An arginine juts from a strand of this target, a DUF3168 domain-containing protein from Bacillus, placing a positive charge beside a stretch of greasy side chains. Facing it is a 67-residue minibinder with two helices.

Target: MSNIEKNFLDIYRLISSNEKNNRFLFYKESPLSSDHPDVTNDDQIPLLIYRSPKIDDLEHEKPIARMCMYLANGTPTNNLQIQSQDIMIDIYTSIDEVEQIELRNLKIQDNLAQLLFESRVTGFGKIVNYKRMLIPNSPNGYIGYKLIFTFGTSK

Starting binder: MDDFFDDDDEDELFRRLFSEFLAEVYDFLRNYAESGDRDDEEFEEYMKAFRKQLEIFERFLERRRRR

Folding the sequences together gives this model.
Amino acid sequence: MSNIEKNFLDIYRLISSNEKNNRFLFYKESPLSSDHPDVTNDDQIPLLIYRSPKIDDLEHEKPIARMCMYLANGTPTNNLQIQSQDIMIDIYTSIDEVEQIELRNLKIQDNLAQLLFESRVTGFGKIVNYKRMLIPNSPNGYIGYKLIFTFGTSK
Amino acid sequence: MDDFFDDDDEDELFRRLFSEFLAEVYDFLRNYAESGDRDDEEFEEYMKAFRKQLEIFERFLERRRRR
Repeated sequence: MSNIEKNFLDIYRLISSNEKNNRFLFYKESPLSSDHPDVTNDDQIPLLIYRSPKIDDLEHEKPIARMCMYLANGTPTNNLQIQSQDIMIDIYTSIDEVEQIELRNLKIQDNLAQLLFESRVTGFGKIVNYKRMLIPNSPNGYIGYKLIFTFGTSK
Repeated sequence: MDDFFDDDDEDELFRRLFSEFLAEVYDFLRNYAESGDRDDEEFEEYMKAFRKQLEIFERFLERRRRR
């Protein structure tokens, strides 16, 4: 329990401290412009990146984007000394607000993949697999993608 | 960080991910046809999502063709 939770929180902190990611989730237009303030406010980031798969408010609140991070249950491997852990990251972007301007969902996906692959060099568990899937039942007005990162750790 | 942004970066994203999208659609439709139809609602949900993404790509291409 503690080690899995620590790994998840370390990944959350890595993602939620990445200014490029936060800007993509927050700003409708020109997210990388230096005219926009940095997105570092502790009140703003929890509205952009949820630590659960919660999406039931999207059609009502209509944010431009939502990132959801959550764990899937770990499955023991044939080698009992190795456990793999999947991190689910769902990315929803508003079609009318941001996808009409640019391929925002794909930009978020690309930045996130680069960030997580680089972090394996900096002390996080090694990524052993990566998968991307379109979410079939996204809320009306949204396009959704699920990214699945598989981390394998020894011991 | 004050680097000029280049429309070619988004074009490269499109080219890489468009072929991956088409492969995803093809794999889904092939598996559906080979395994038979047990869940019409799931099929329609996937087709709706594929159409959403395809329309986004079409709007992207239309924007690029104008300029």

Every structure and binding effect here is inferred by computation, not observed. Each round mutates the incumbent, the best binder so far.

## Round 1: positions 46 and 52

With Y to Q at position 46 and K to R at position 52, does the binder grip more tightly or more loosely?

Result: More loosely, the prediction says. Both side chains at 46 touch target P136. At 52, arginine loses lysine's hydrogen bonds to target S138 and the P139 backbone, so matching the charge may not be enough.

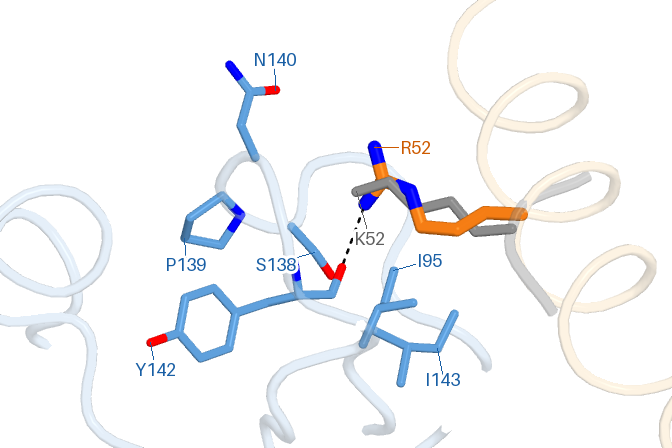
K to R at position 52 near target I95, S138, P139 and Y142, with the old side chain gray, the new one orange and target residues blue. Dashes in these pictures mark polar contacts in a single prediction; the discussion ignores those that don't recur across predictions.

## Round 2: positions 10 and 63

Do E to M at position 10 and R to W at position 63 change the binder's hold?

Result: Yes, its predicted hold is far weaker. Methionine loses the salt bridge to target K107 and a hydrogen bond to the L103 backbone. Tryptophan still touches target I101 but drops the bond to Q100's backbone. Greasy contact seems a poor substitute.

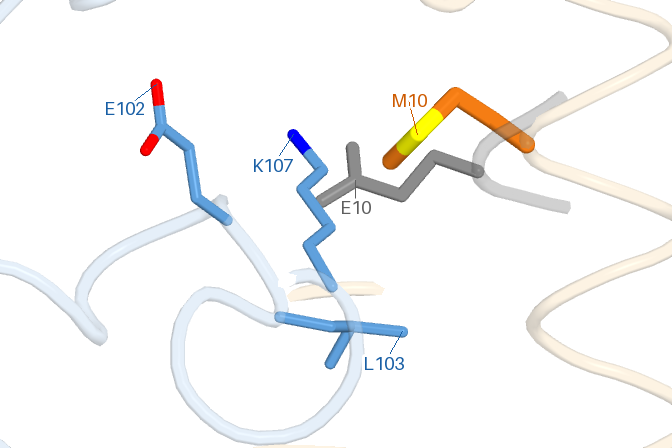
E to M at position 10, beside target E102, L103 and K107.

## Round 3: positions 17 and 60

Do L to H at position 17 and F to Y at position 60 reduce affinity?

Result: No, predicted affinity rises, and this becomes the incumbent. Histidine keeps leucine's contact with target L106 and adds a hydrogen bond to R132, the strand's arginine. Tyrosine, like phenylalanine, rests against target L103. The new bond is a plausible cause, though neither mutation is tested alone.

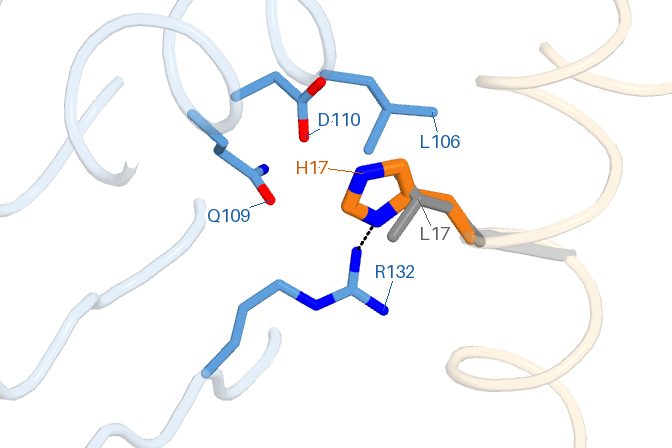
L to H at position 17, near target L106, D110 and R132.

## Round 4: positions 46 and 60

Do Y to I at position 46 and Y to R at position 60 strengthen, weaken or preserve binding?

Result: They weaken it sharply, by this estimate, leaving no reliable placement for the binder. The tyrosines cover target P136 and L103, and a charged arginine probably makes a poor neighbor for that leucine.

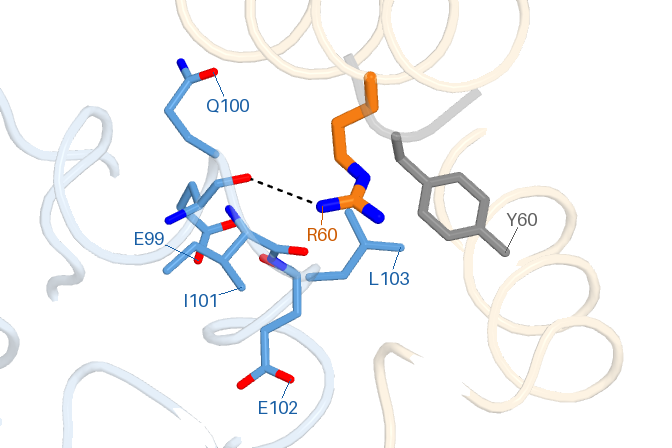
Y to R at position 60, near target I101 and L103.

## Round 5: positions 10 and 52

Is binding tighter or looser with E to Y at position 10 and K to E at position 52?

Result: Looser, as modelled. Tyrosine touches target K107 but cannot form a salt bridge. Glutamate at 52 loses target I143 and cannot donate lysine's hydrogen bond to the Y142 backbone.

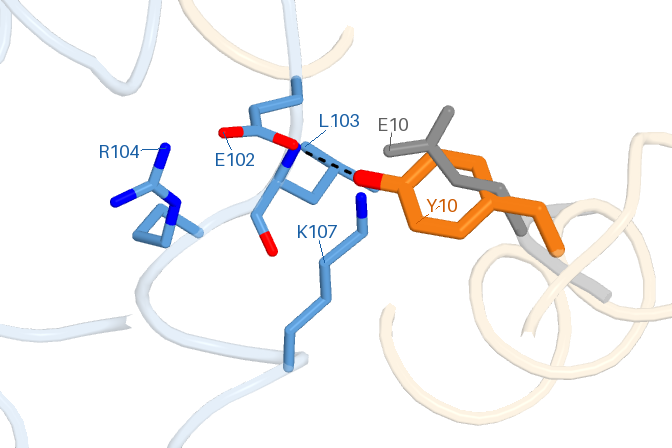
E to Y at position 10, beside target L103 and K107.

## Round 6: positions 49 and 56

If we swap in A to V at position 49 and I to A at position 56, does the hold change?

Result: Yes, the computed hold falls steeply, and the bound arrangement is uncertain. Alanine at 49 nestles against target L134 and P136, where valine may crowd. Shrinking 56 may leave a gap against target I95, E99 and I143.

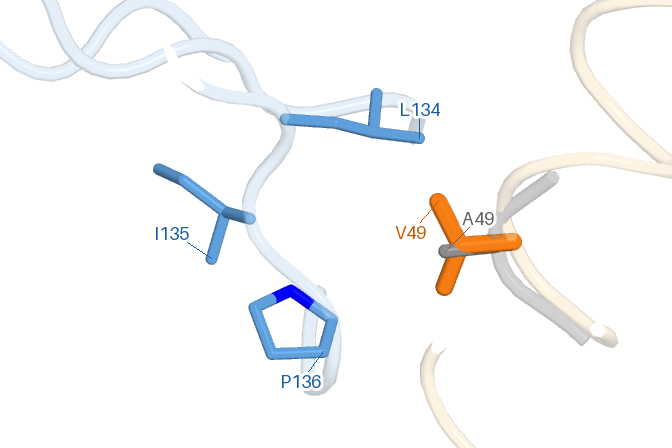
A to V at position 49, beside target L134 and P136.

## Round 7: positions 16 and 50

Does affinity drop with R to Y at position 16 and F to E at position 50?

Result: Yes, predicted affinity drops heavily, with no dependable model of the complex. Tyrosine cannot replace arginine's salt bridge to target D110, and glutamate puts a charge where phenylalanine meets target L134. Either could be costly.

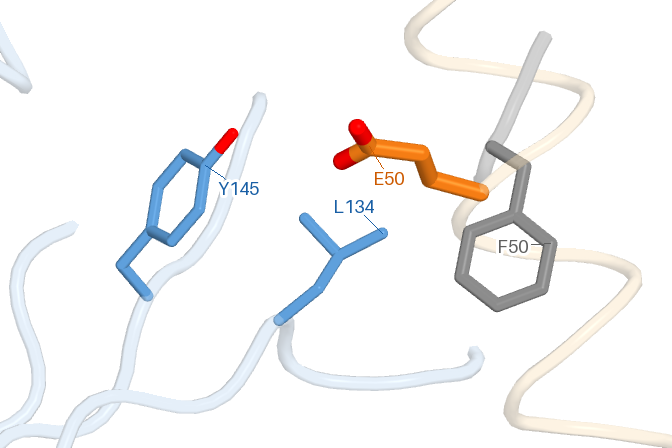
F to E at position 50, near target L134 and Y145.

## Round 8: positions 10 and 63

What is the best estimate for E to R at position 10 with R to N at position 63?

Result: Binding is expected to weaken. Arginine at 10 finds no lasting partner, perhaps repelled by target K107. The shorter asparagine keeps the bond to target Q100's backbone but loses I101.

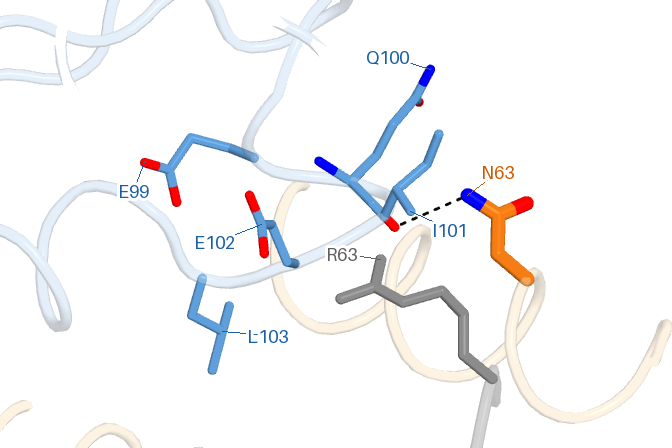
R to N at position 63, beside target Q100 and I101.

## Round 9: positions 10 and 49

Do E to S at position 10 and A to R at position 49 tighten or loosen binding?

Result: They loosen it greatly in the prediction, and the binder's position becomes unclear. Serine lacks the charge to pair with target K107. Arginine, like valine earlier, may be too large beside target L134 and P136.

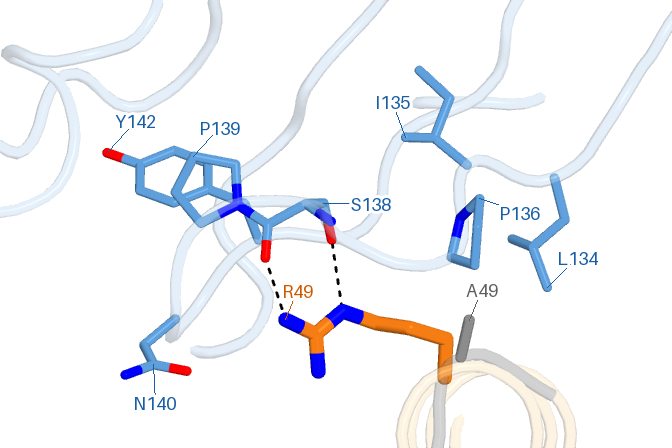
A to R at position 49, near target L134, I135 and P136.

## Round 10: positions 10 and 17

Does the binder hold differently with E to Y at position 10 and H to W at position 17?

Result: Yes, its modelled hold is much poorer. Tyrosine makes no stable contact this time. Tryptophan spreads across target L106, R132 and Y145 but lacks histidine's hydrogen bond to R132, suggesting that extra surface does not make up for lost polar pairing.

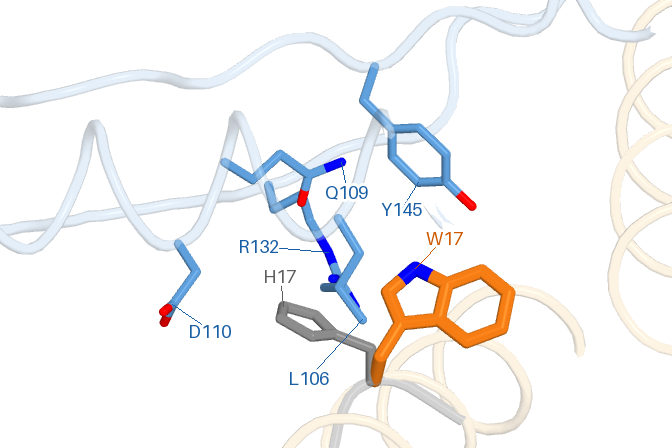
H to W at position 17, among target L106, R132 and Y145.

## Round 11: positions 14 and 20

Do F to Y at position 14 and E to D at position 20 cost affinity?

Result: No, predicted affinity seems steady, and the incumbent stays. Either ring only grazes target L103. The shorter aspartate loses the salt bridge to target R132, so that bridge may be dispensable.

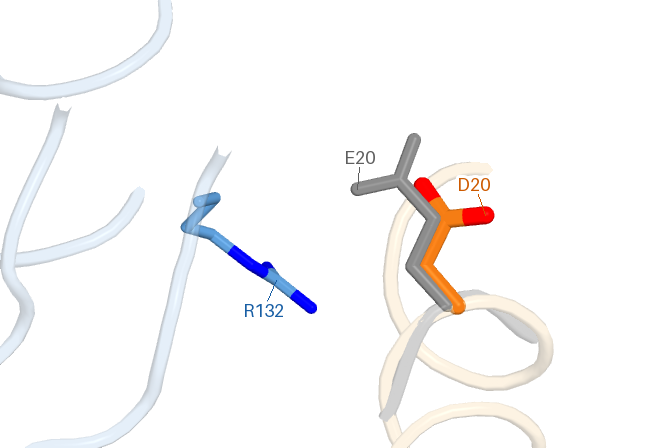
E to D at position 20, opposite target R132.

## Round 12: positions 24 and 53

Is binding strengthened, weakened or preserved by E to L at position 24 and Q to V at position 53?

Result: Greatly weakened, by this estimate, with no trustworthy docking. The glutamate hydrogen-bonds to target L134's backbone and the glutamine to target Y145. Neither hydrocarbon side chain can do that job.

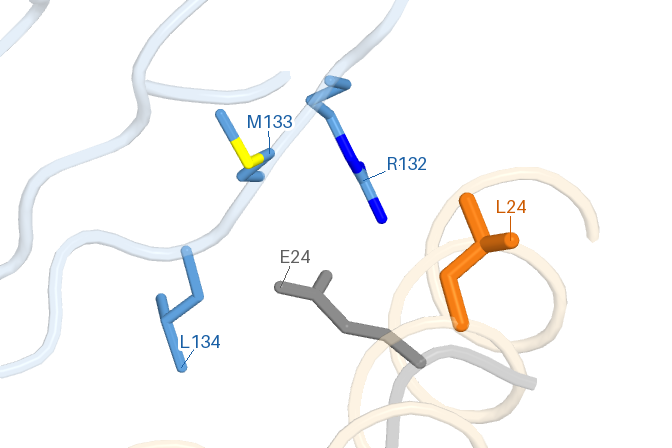
E to L at position 24 near target M133 and L134, with the variant laid onto the earlier design's pose.

## Round 13: positions 5 and 45

Is the grip tighter or looser after F to L at position 5 and E to D at position 45?

Result: Neither; predicted binding is about level, and the incumbent remains. Leucine gives up a loop contact with target K107, apparently a minor one, while aspartate meets target P136 as glutamate does.

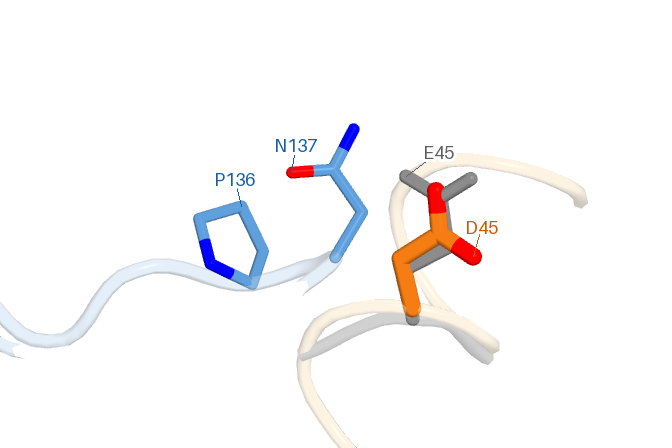
E to D at position 45, beside target P136 and N137.

## Round 14: positions 10 and 56

Do E to L at position 10 and I to R at position 56 alter the hold?

Result: Yes, the predicted hold is far worse, and no convincing complex emerges. Leucine cannot bridge to target K107. Arginine might seem to suit target E99, but probably sits badly against the hydrophobic I95 and I143.

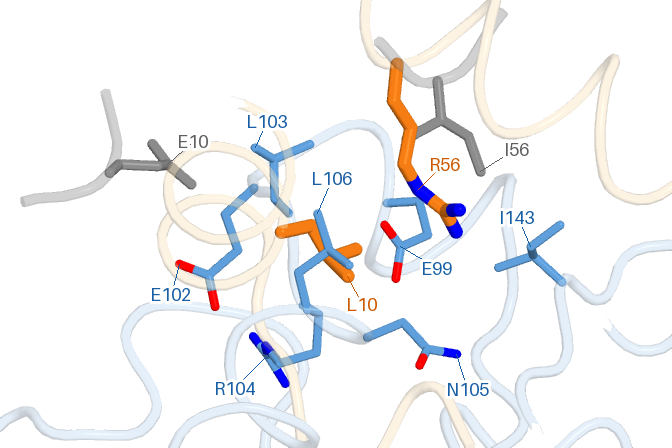
I to R at position 56 and E to L at position 10 near target E99, L103 and I143, with the variant laid onto the earlier design's pose.

## Round 15: positions 13 and 48

Do L to F at position 13 and K to Q at position 48 lower affinity?

Result: No, computed affinity increases, giving a new incumbent. Phenylalanine lies against target L103, L106, K107 and D110, plausibly covering that helix more fully. Position 48 loses only a faint touch on target N140. Binder E10 sheds its bond to target L103's backbone, but also its like-charge encounter with E102.

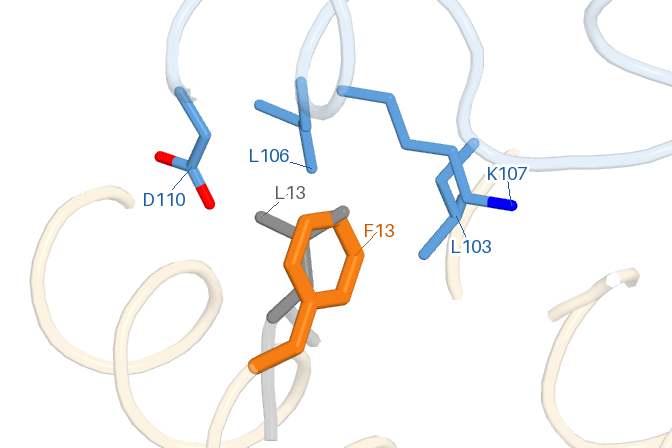
L to F at position 13, against target L103, L106, K107 and D110.

## Round 16: positions 24 and 56

What is the estimate for E to K at position 24 with I to T at position 56?

Result: Much weaker predicted binding, with the placement in doubt. Lysine cannot accept a hydrogen bond from target L134's backbone, and threonine offers target I95 and I143 less greasy surface than isoleucine.

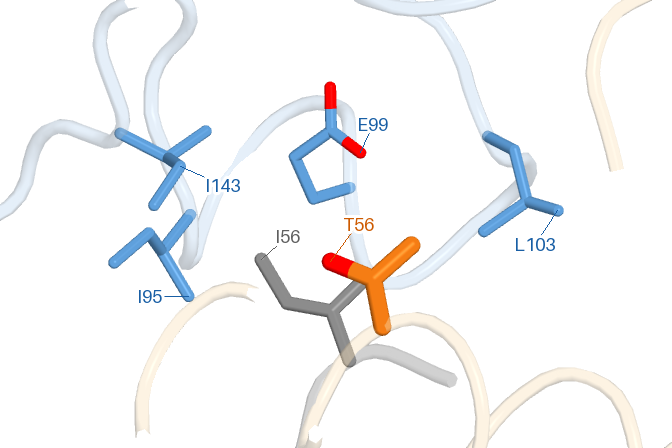
I to T at position 56 near target I95, E99 and I143, with the variant laid onto the earlier design's pose.

## Round 17: positions 13 and 27

Do F to L at position 13 and D to E at position 27 make binding tighter or looser?

Result: Looser, in the model. Neither acid at 27 engages the target, which points toward the ring at 13. Leucine touches the same target residues here, so contacts alone do not explain the difference, though binder E10 again comes close to the like charge of target E102.

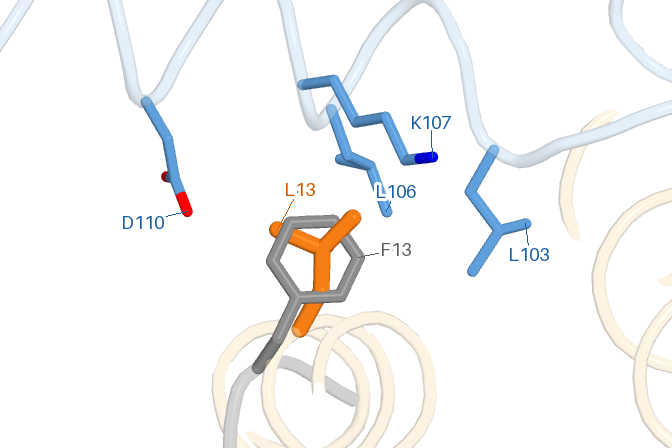
F to L at position 13, against target L103, L106, K107 and D110.

## Round 18: positions 45 and 53

Does the hold shift with E to R at position 45 and Q to L at position 53?

Result: Yes, it is predicted to slip badly, leaving the pose unresolved. Arginine reverses the charge beside target P136. Leucine, like valine before it, cannot hydrogen-bond to target Y145.

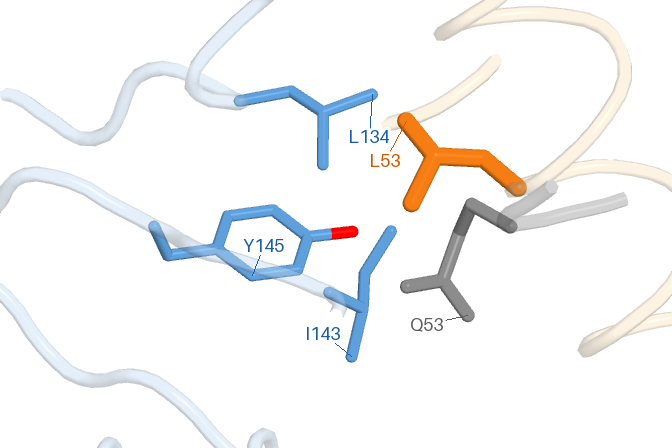
Q to L at position 53 near target I143 and Y145, with the variant laid onto the earlier design's pose.

## What the target wants

The best design comes from round 15 and carries F13, H17, Q48 and Y60. It is predicted to bind far better than the start, with a confidently modelled interface.

Final binder: MDDFFDDDDEDEFFRRHFSEFLAEVYDFLRNYAESGDRDDEEFEEYMQAFRKQLEIFERYLERRRRR

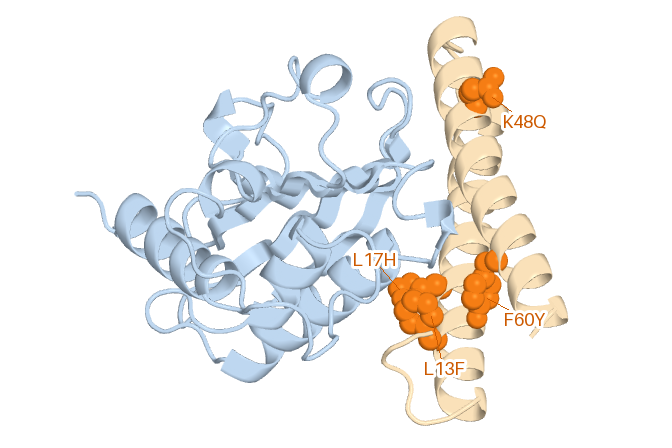
The whole final complex, with the target pale blue, the binder pale orange and side chains that differ from the start as orange spheres.

Because mutations come in pairs, single-position preferences remain inferences. The predictions favor aromatic rings at binder positions 13, 57 and 60 over the target helix around L103 and L106, and at 46 and 50 against target P136 and L134. They favor a small alanine at 49 and a hydrophobic isoleucine at 56, beside target I95 and I143.

Around that core, they favor matched polar partners: binder H17 with target R132 and D110, R16 with D110, and Q53 with Y145, while binder E24, K52 and R63 bond to the target backbone. Every replacement of binder E10 comes in a poorer variant, although it drops out of the final model's contacts, where binder D3 pairs with target K107.

Conservative changes at binder positions 5, 14, 20 and 45 appear tolerated. The predictions argue against adding charge to the greasy patches, enlarging position 49, shrinking position 56, or trading the interface's hydrogen bonds for hydrophobic bulk.